Q: What surface does this 79-residue minibinder cover on its target, the acyl-coenzyme A thioesterase THEM4 from Chloroflexota?

Target: MALIPEFLDESLPAINADSTDHGCFGCGDGNPHGLRLRFRPYPAGGVWGRFVPSELHQGYLSMTHGGITATILDEAMSWAITNAGDIGVTARMTLSFRNPAHVGESLVVLADVQQRRGRLIDAAATLYRERDGAIIAQAEGRFMRVTQEQAAAWAVAYAADTPDSVFGRAATRNASS

Starting binder: MAKVKDLKQIDDKVYEVELNDNARLMVSKARDENGKKLYIGFIKLSSGQVIFLQALGIPAVEKLSDAQELIDEAIKVIN

Here is the predicted structure of the unmutated complex.
């Protein structure tokens, strides 16, 4: 019997809805083969996203490729960091695969910032099968906050028309700190 | 020891209680496939990782007042 938490509510606006005009494989609308991931805040902090793999994402027959799973986890951690006010790039990611994710199964990712130490930002993410909450995979990541110069450049490149977006505010904050 | 009376509502759908320094139980409104409203539990660790109790075979409860069952099982999981 499937139990769906009510906080998984896609009618809420995604935090990255105004930051999709680019070619990112994870969240960009400009990538015709991308995952087009969208993230929303969830209670007690962090972000969540939903994804249903298709046959375009499979590895072995009917199973989602581990690289797709890794992309979902990395993207979720990146958006958790951005939602918390920083722009960072992945420096290290450690993954544990627990259960297979089958094509056609709805998956939910939850990600949170663990801590900040200078320019280092640690985050964690877990990918679940939505039907029963089983853990598909878990990740811990270490991110490096971009330089002030990079943040300024990315504010122009990605948020010139959306300075008040989640990404725009984070990039502006990091450009001046 | 955490009790159902210690649950604090943090939004219209979710309640929480601290279990120890490294873990909280979240109790969330949920629906089954027929739309029946229930309450499920999930553990949020200080790392940010989440463990849904239903994935460990711990069933939902029908009323929030029954959430002591979820609290007791969550304590076993983290010990």
């Amino acid at each position: 019997m499937a139990l769906i938490p009510e906080f998984l509510d896609e009618s809420l606006p995604a935090i990255n809805a105004d930051s999709t005009d680019h070619g990112c494989f994870g969240c960009g609308d400009g990538n015709p083969h991308g995952l087009r991931l969208r993230f929303r805040p969830y209670p007690a902090g962090g972000v969540w996203g939903r994804f249903v793999p298709s046959e375009l994402h499979q590895g072995y027959l009917s199973m989602t490729h581990g690289g797709i799973t890794a992309t979902i986890l990395d993207e979720a951690m990146s958006w958790a960091i951005t939602n918390a006010g920083d722009i960072g790039v992945t420096a290290r990611m450690t993954l544990s695969f627990r259960n297979p994710a089958h094509v056609g199964e709805s998956l939910v990712v939850l990600a949170d910032v663990q801590q900040r130490r200078g320019r280092l930002i640690d985050a964690a993410a877990t990918l679940y099968r939505e039907r029963d909450g089983a853990i598909i995979a878990q990740a811990e990541g270490r991110f490096m906050r971009v330089t002030q110069e990079q943040a300024a450049a990315w504010a122009v490149a990605y948020a010139a028309d959306t300075p008040d977006s989640v990404f725009g505010r984070a990039a502006t904050r990091n450009a001046s700190s | 020891m955490a009790k159902v009376k210690d649950l604090k509502q943090i939004d219209d759908k979710v309640y929480e209680v601290e279990l120890n320094d490294n873990a909280r139980l979240m109790v969330s409104k949920a629906r089954d496939e027929n739309g029946k409203k229930l309450y499920i539990g999930f553990i949020k660790l200080s790392s940010g990782q989440v463990i849904f109790l239903q994935a460990l075979g711990i069933p939902a409860v029908e009323k929030l007042s029954d959430a002591q069952e979820l609290i007791d099982e969550a304590i076993k999981v983290i010990n």

A: It lies across the target's N-terminal stretch, M1 to F7, the turn at P43 and A44, and neighbouring strands bearing L110, D112 and Y128. The binder meets this surface with its own strands and loops. Every structure here, and every gain, loss or lack of change in binding, is a computed estimate rather than a measurement. Each variant is compared with the baseline, the best design so far.

Q: Does the binder bind the target better with I10T+E33Y?

A: No, it is predicted to bind worse. I10, on the binder's first strand, originally packs against target P43 and A44, while loop residue E33 only grazes target M1 and A2. The variant has no reliable placement. Threonine may offer too little nonpolar surface, but the two replacements cannot be separated.

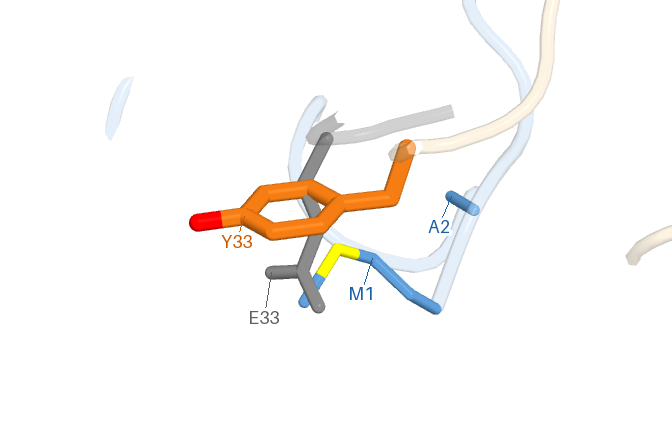
E33Y is shown near target M1 and A2, with the old side chain gray, the new one orange and target residues blue. Each close-up shows one of several predicted models, with close polar atoms joined by dashes; only those that persist from model to model count as bonds in the text.

Q: Does A55M do anything to binding at all?

A: Yes, it weakens predicted binding. Binder A55 sits in a loop against target G133, and with methionine no dependable complex emerges. A long side chain may not fit so close to the target's backbone.

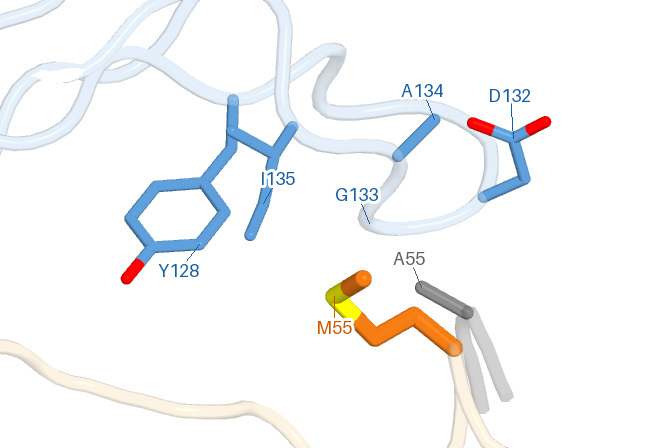
A55M is shown with target Y128 and D132 to I135.

Q: What is your best estimate of whether K13L strengthens, weakens or preserves binding?

A: Weakens, by this estimate. The binder's loop lysine rests against target E6, and the leucine variant's position is uncertain. Removing a positive charge beside that acid is a plausible cost.

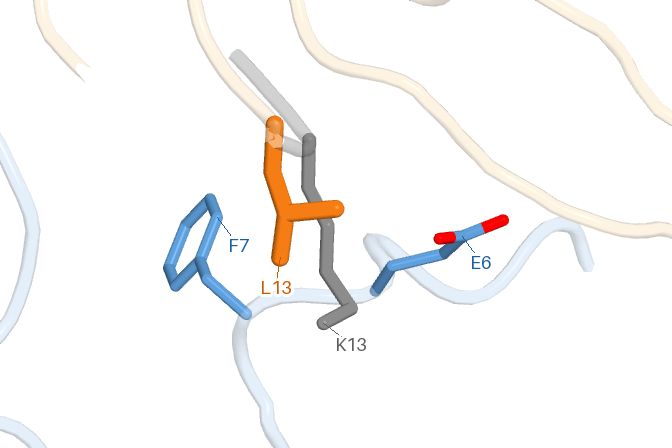
K13L is shown with target E6 and F7.

Q: Is binding better with Q54E?

A: No, worse in the prediction. Binder Q54, in a loop, packs on target L3, and the glutamate version finds no convincing arrangement. A negative charge might sit poorly between that leucine and the target's nearby D132.

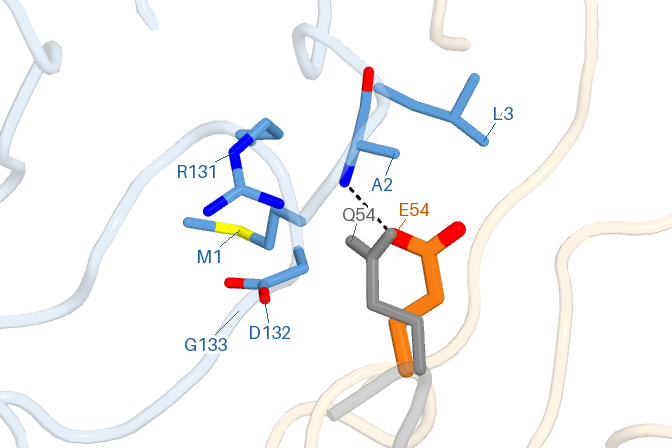
Q54E is shown with target M1 to L3 and R131 to G133.

Q: Does A55G have any effect?

A: Yes, it strengthens computed binding, and the variant becomes the baseline. Alanine's packing on target G133 gives way to a backbone-to-backbone hydrogen bond with target D132. Glycine probably lets the loop approach more closely, which fits methionine's poor showing.

The binder's fifth strand also rearranges its contacts: V50's backbone bonds to target T126 instead of Y128, and Q49 packs on target Q138. Just before that strand, binder G48 takes over from S47 in bonding to target Q114.

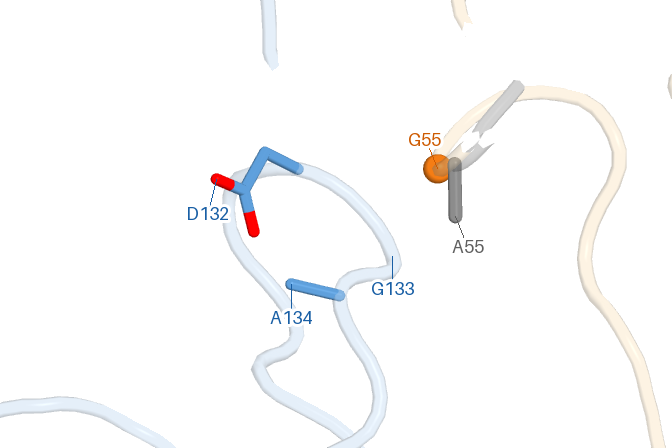
A55G is shown with target D132, G133 and A134.

Q: Would you estimate that D11T strengthens, weakens or preserves binding?

A: Weakens it greatly, by this estimate. Both side chains pack on target P43 from the binder's first strand, so the local contact explains little. Farther off, binder G48 loses its hydrogen bond to target Q114, Q54 loses one to the backbone of target M1, and V50 shifts back toward target Y128.

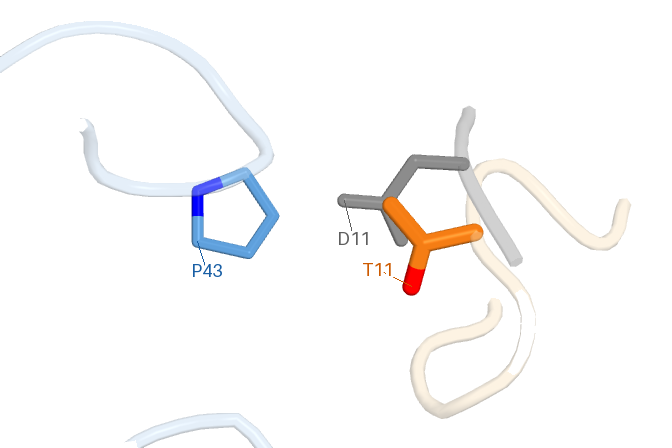
D11T is shown with target P43.

Q: Does the binder do better with E16V+S47Y?

A: No, predicted binding is worse. On the second strand, E16 has no steady target contact and valine only brushes target A44. In the loop, Y47 packs on target Q114 and bonds to it through the backbone, where serine made only glancing contact. However, binder G48 loses its bond to Q114, and V50 its packing on target T126. The new contacts may merely displace others, though neither replacement can be blamed alone.

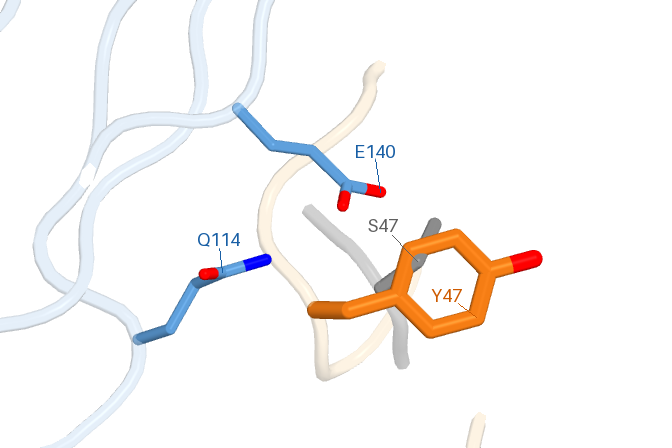
S47Y is shown with target Q114 and E140.

Q: Does D11N+A30I change anything?

A: Yes, it sharply weakens predicted binding. In the baseline, binder D11 packs on target P43, and A30, on the third strand, lightly touches target I4 to E6. The variant cannot be placed with confidence. Isoleucine could crowd the pairing of binder and target backbones there, but asparagine may be responsible too.

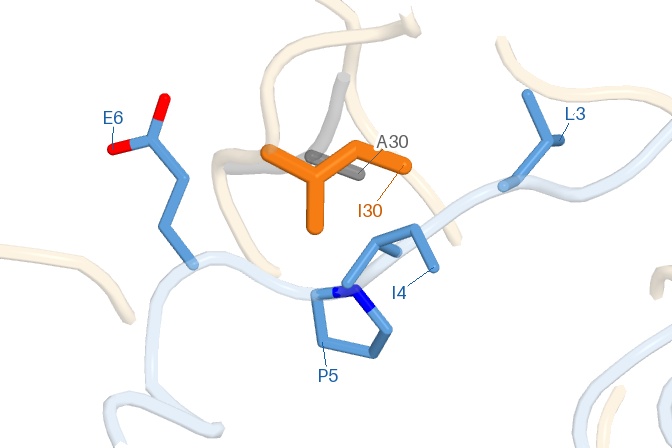
A30I is shown with target L3 to E6, the variant being laid onto the baseline's pose.

Q: What is your estimate for M26F+Q49L: stronger, weaker or unchanged?

A: Stronger, by this estimate, and both replacements enter the baseline. On the third strand, F26 packs against target A44, which methionine had come to touch only lightly. On the fifth, L49 gives up glutamine's hydrogen bonds to target T126, Q138 and the A139 backbone, but packs on target A124 as well as Q138. Binder K44 also gains a bond to the backbone of target G45. Better nonpolar coverage may outweigh the lost bonds, with the credit belonging to the pair.

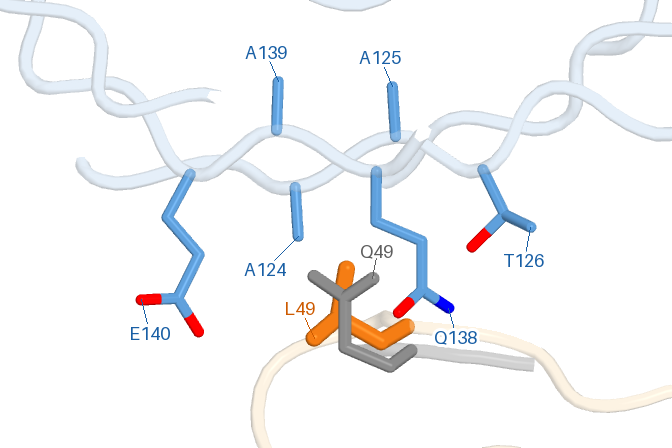
Q49L is shown with target A124 to T126 and Q138 to E140.

Q: Is the target bound better with K13L+S47E?

A: No, far worse in the prediction. L13 keeps the contact with target E6 and adds target F7. E47, like serine, only skims target Q114, A124 and E140, while binder L49 loses its packing on A124. Charge is a possible cause, since the variant removes a positive charge near E6 and adds a negative one near E140. The shares are unknown, though K13L also fares poorly alone.

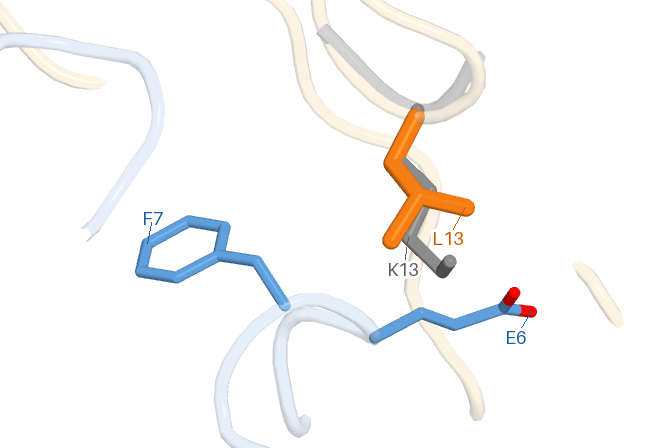
K13L is shown beside target E6 and F7.

Q: Does I10V matter to binding at all?

A: Yes, it weakens computed binding by a large margin. Isoleucine packs on target P43, whereas valine, one carbon smaller, scarcely reaches it. Binder G48 regains its bond to target Q114, but that does not compensate. Nonpolar reach seems important here, consistent with the earlier variant containing I10T.

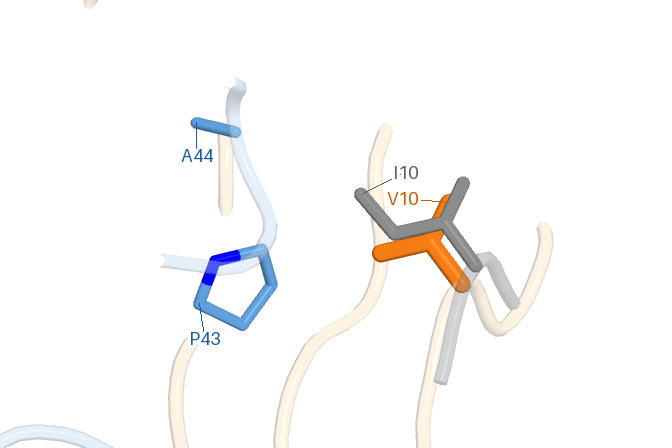
I10V is shown with target P43 and A44.

Q: Would you expect K44R to strengthen, weaken or preserve binding?

A: Weaken it considerably, by this estimate. From the binder's fourth strand, lysine forms a salt bridge with target D112 and hydrogen bonds to the backbone of target A44 and G45. Arginine keeps the salt bridge but loses those bonds. Its broad, flat tip probably cannot fit where lysine's compact amino group does, so charge alone appears insufficient.

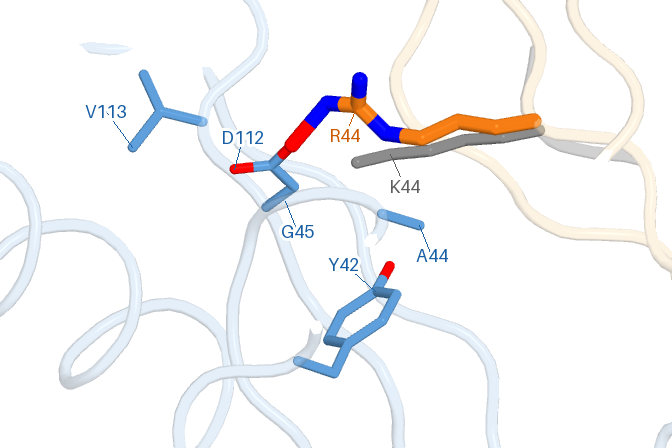
K44R is shown with target Y42, A44, G45, D112 and V113.

Q: Does the binder bind better with K13H+R31I?

A: No, about the same in the prediction, so the baseline stays. H13 packs on target E6 and adds a hydrogen bond to it. On the third strand, I31 loses arginine's salt bridge to E6 but retains the packing and the backbone bond to target I4. Either both replacements are tolerated or their effects offset each other.

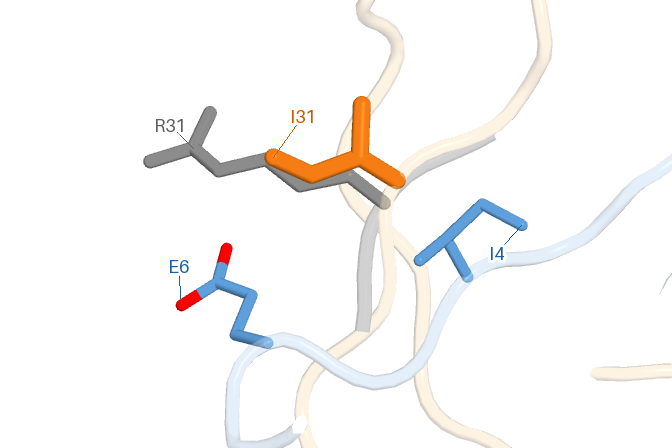
R31I is shown with target I4 and E6.

Q: Does F52P do anything to binding?

A: Yes, it strengthens predicted binding and joins the baseline. At the end of the binder's fifth strand, phenylalanine packs on target L110 and Y128. Proline keeps Y128, leaves L110 and settles against target G133 and I135. Meanwhile binder F26 gains target F7 and Y42, and binder F42 trades target A44 for P5, although a little packing is lost elsewhere. The small, rigid ring may let the whole sheet sit more snugly.

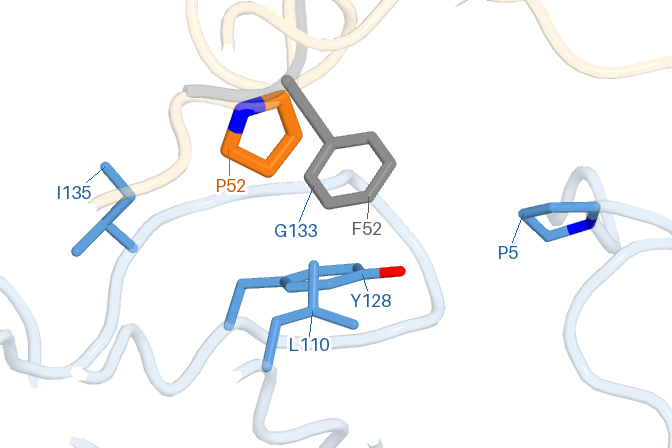
F52P is shown with target P5, L110, Y128, G133 and I135.

Q: What is your best estimate of the effect of D11G?

A: It preserves binding, by this estimate, and is not carried forward. Glycine makes only faint contact with target P43, where aspartate packs, and nothing else shifts. The acid therefore seems dispensable in this baseline, and losing it is unlikely to be the whole explanation for the earlier threonine and asparagine results.

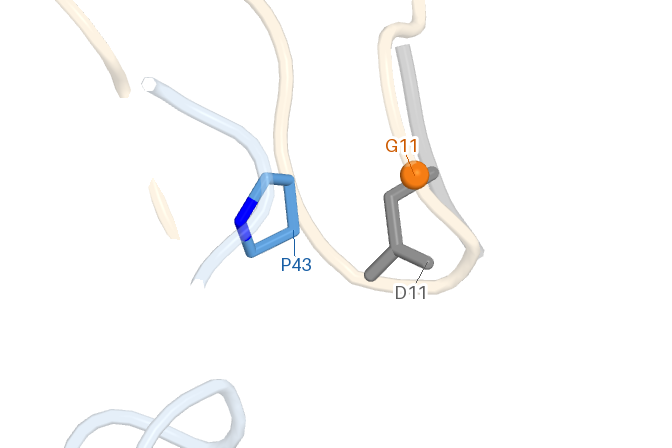
D11G is shown with target P43.

Q: Is binding better with R31F?

A: No, it is computed to be about the same, so arginine stays. Phenylalanine replaces the salt bridge to target E6 with packing, and binder E33 gains contact with target A2. The backbone bond to target I4 survives, as it does with isoleucine, suggesting that strand pairing matters more here than charge.

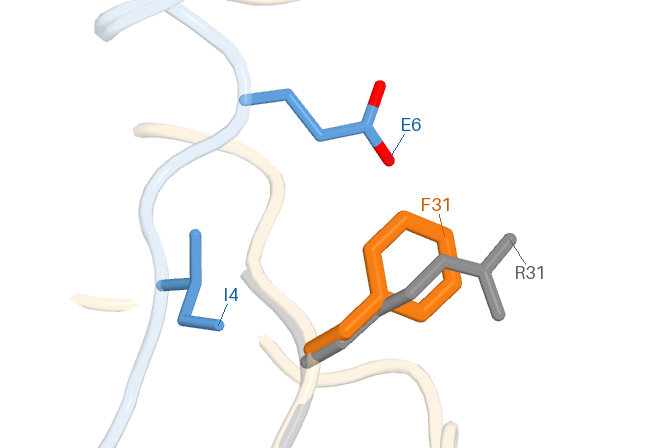
R31F is shown with target I4 and E6.

Q: Does L49M affect binding at all?

A: Not really, it is predicted to be neutral, and the baseline keeps leucine. Methionine covers target A124 and Q138 just as leucine does, and extends to target E140. Either nonpolar side chain appears adequate for this patch.

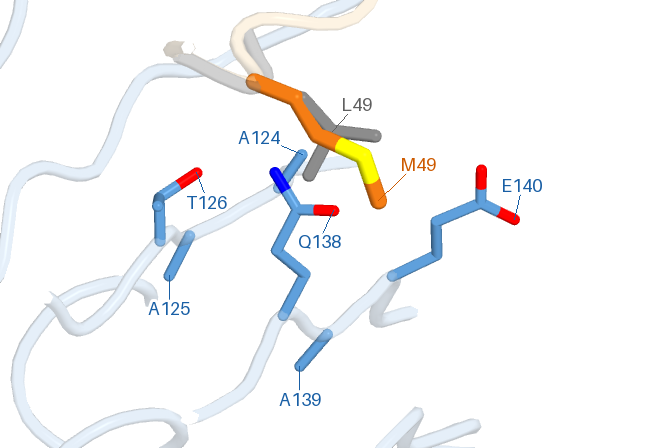
L49M is shown with target A124 to T126 and Q138 to E140.

Q: Would you estimate that I40W strengthens, weakens or preserves binding?

A: Preserves it, by this estimate, and the baseline stands. On the fourth strand, isoleucine packs on target P5, and tryptophan adds target L3 and Y128. Binder E33 and V50 gain contacts too, but binder F26 loses target F7 and Y42, and F42 loses P5. The large ring seems to redistribute the packing without improving it.

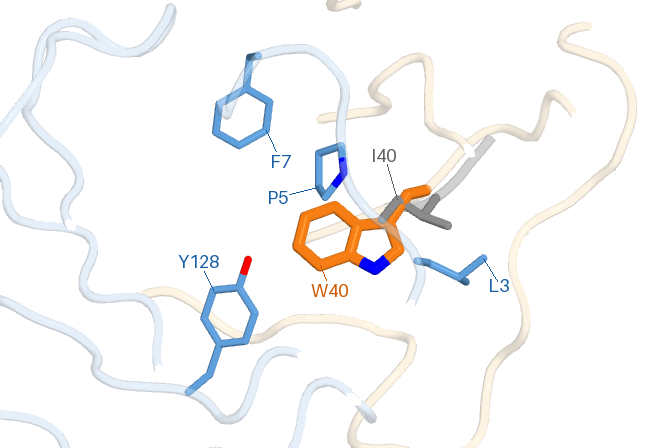
I40W is shown with target L3, P5, F7 and Y128.

Q: Which design is best overall?

A: The one carrying M26F+Q49L+F52P+A55G. Its predicted binding is far better than the starting binder's, and its interface is modelled with confidence.

Final binder: MAKVKDLKQIDDKVYEVELNDNARLFVSKARDENGKKLYIGFIKLSSGLVIPLQGLGIPAVEKLSDAQELIDEAIKVIN

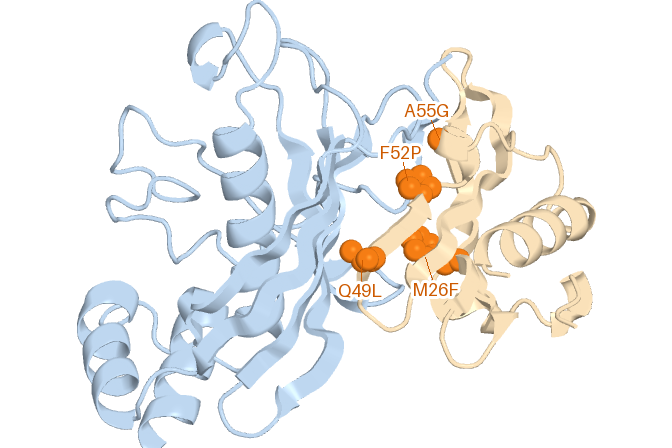
The whole final complex is shown with the target pale blue, the binder pale orange and the side chains that differ from the start as orange spheres.

Q: What does this target want from a binder?

A: The predictions favor backbone pairing supported by closely fitted nonpolar side chains. Binder K29 and R31 pair with target E6 and I4, and binder V50 bonds through its backbone to target T126 and Q138. Binder I10 needs its full reach to target P43, while F26 and F42 surround target F7. Leucine or methionine suits binder position 49, over target A124 and Q138. Beside the target's D132 to I135 loop, compact residues are favored: proline at binder position 52 and glycine at 55.

Among polar residues, the predictions favor lysine at binder position 44, reaching both target D112 and the backbone of A44 and G45, and a polar or basic side chain at 13, beside target E6. Binder positions 31 and 40 are more tolerant.

They disfavor a smaller side chain at binder position 10, threonine at 11, leucine at 13, arginine at 44, glutamate at 54 and methionine at 55. Replacements at 30 and 47 also call for caution, though they appear only in pairs.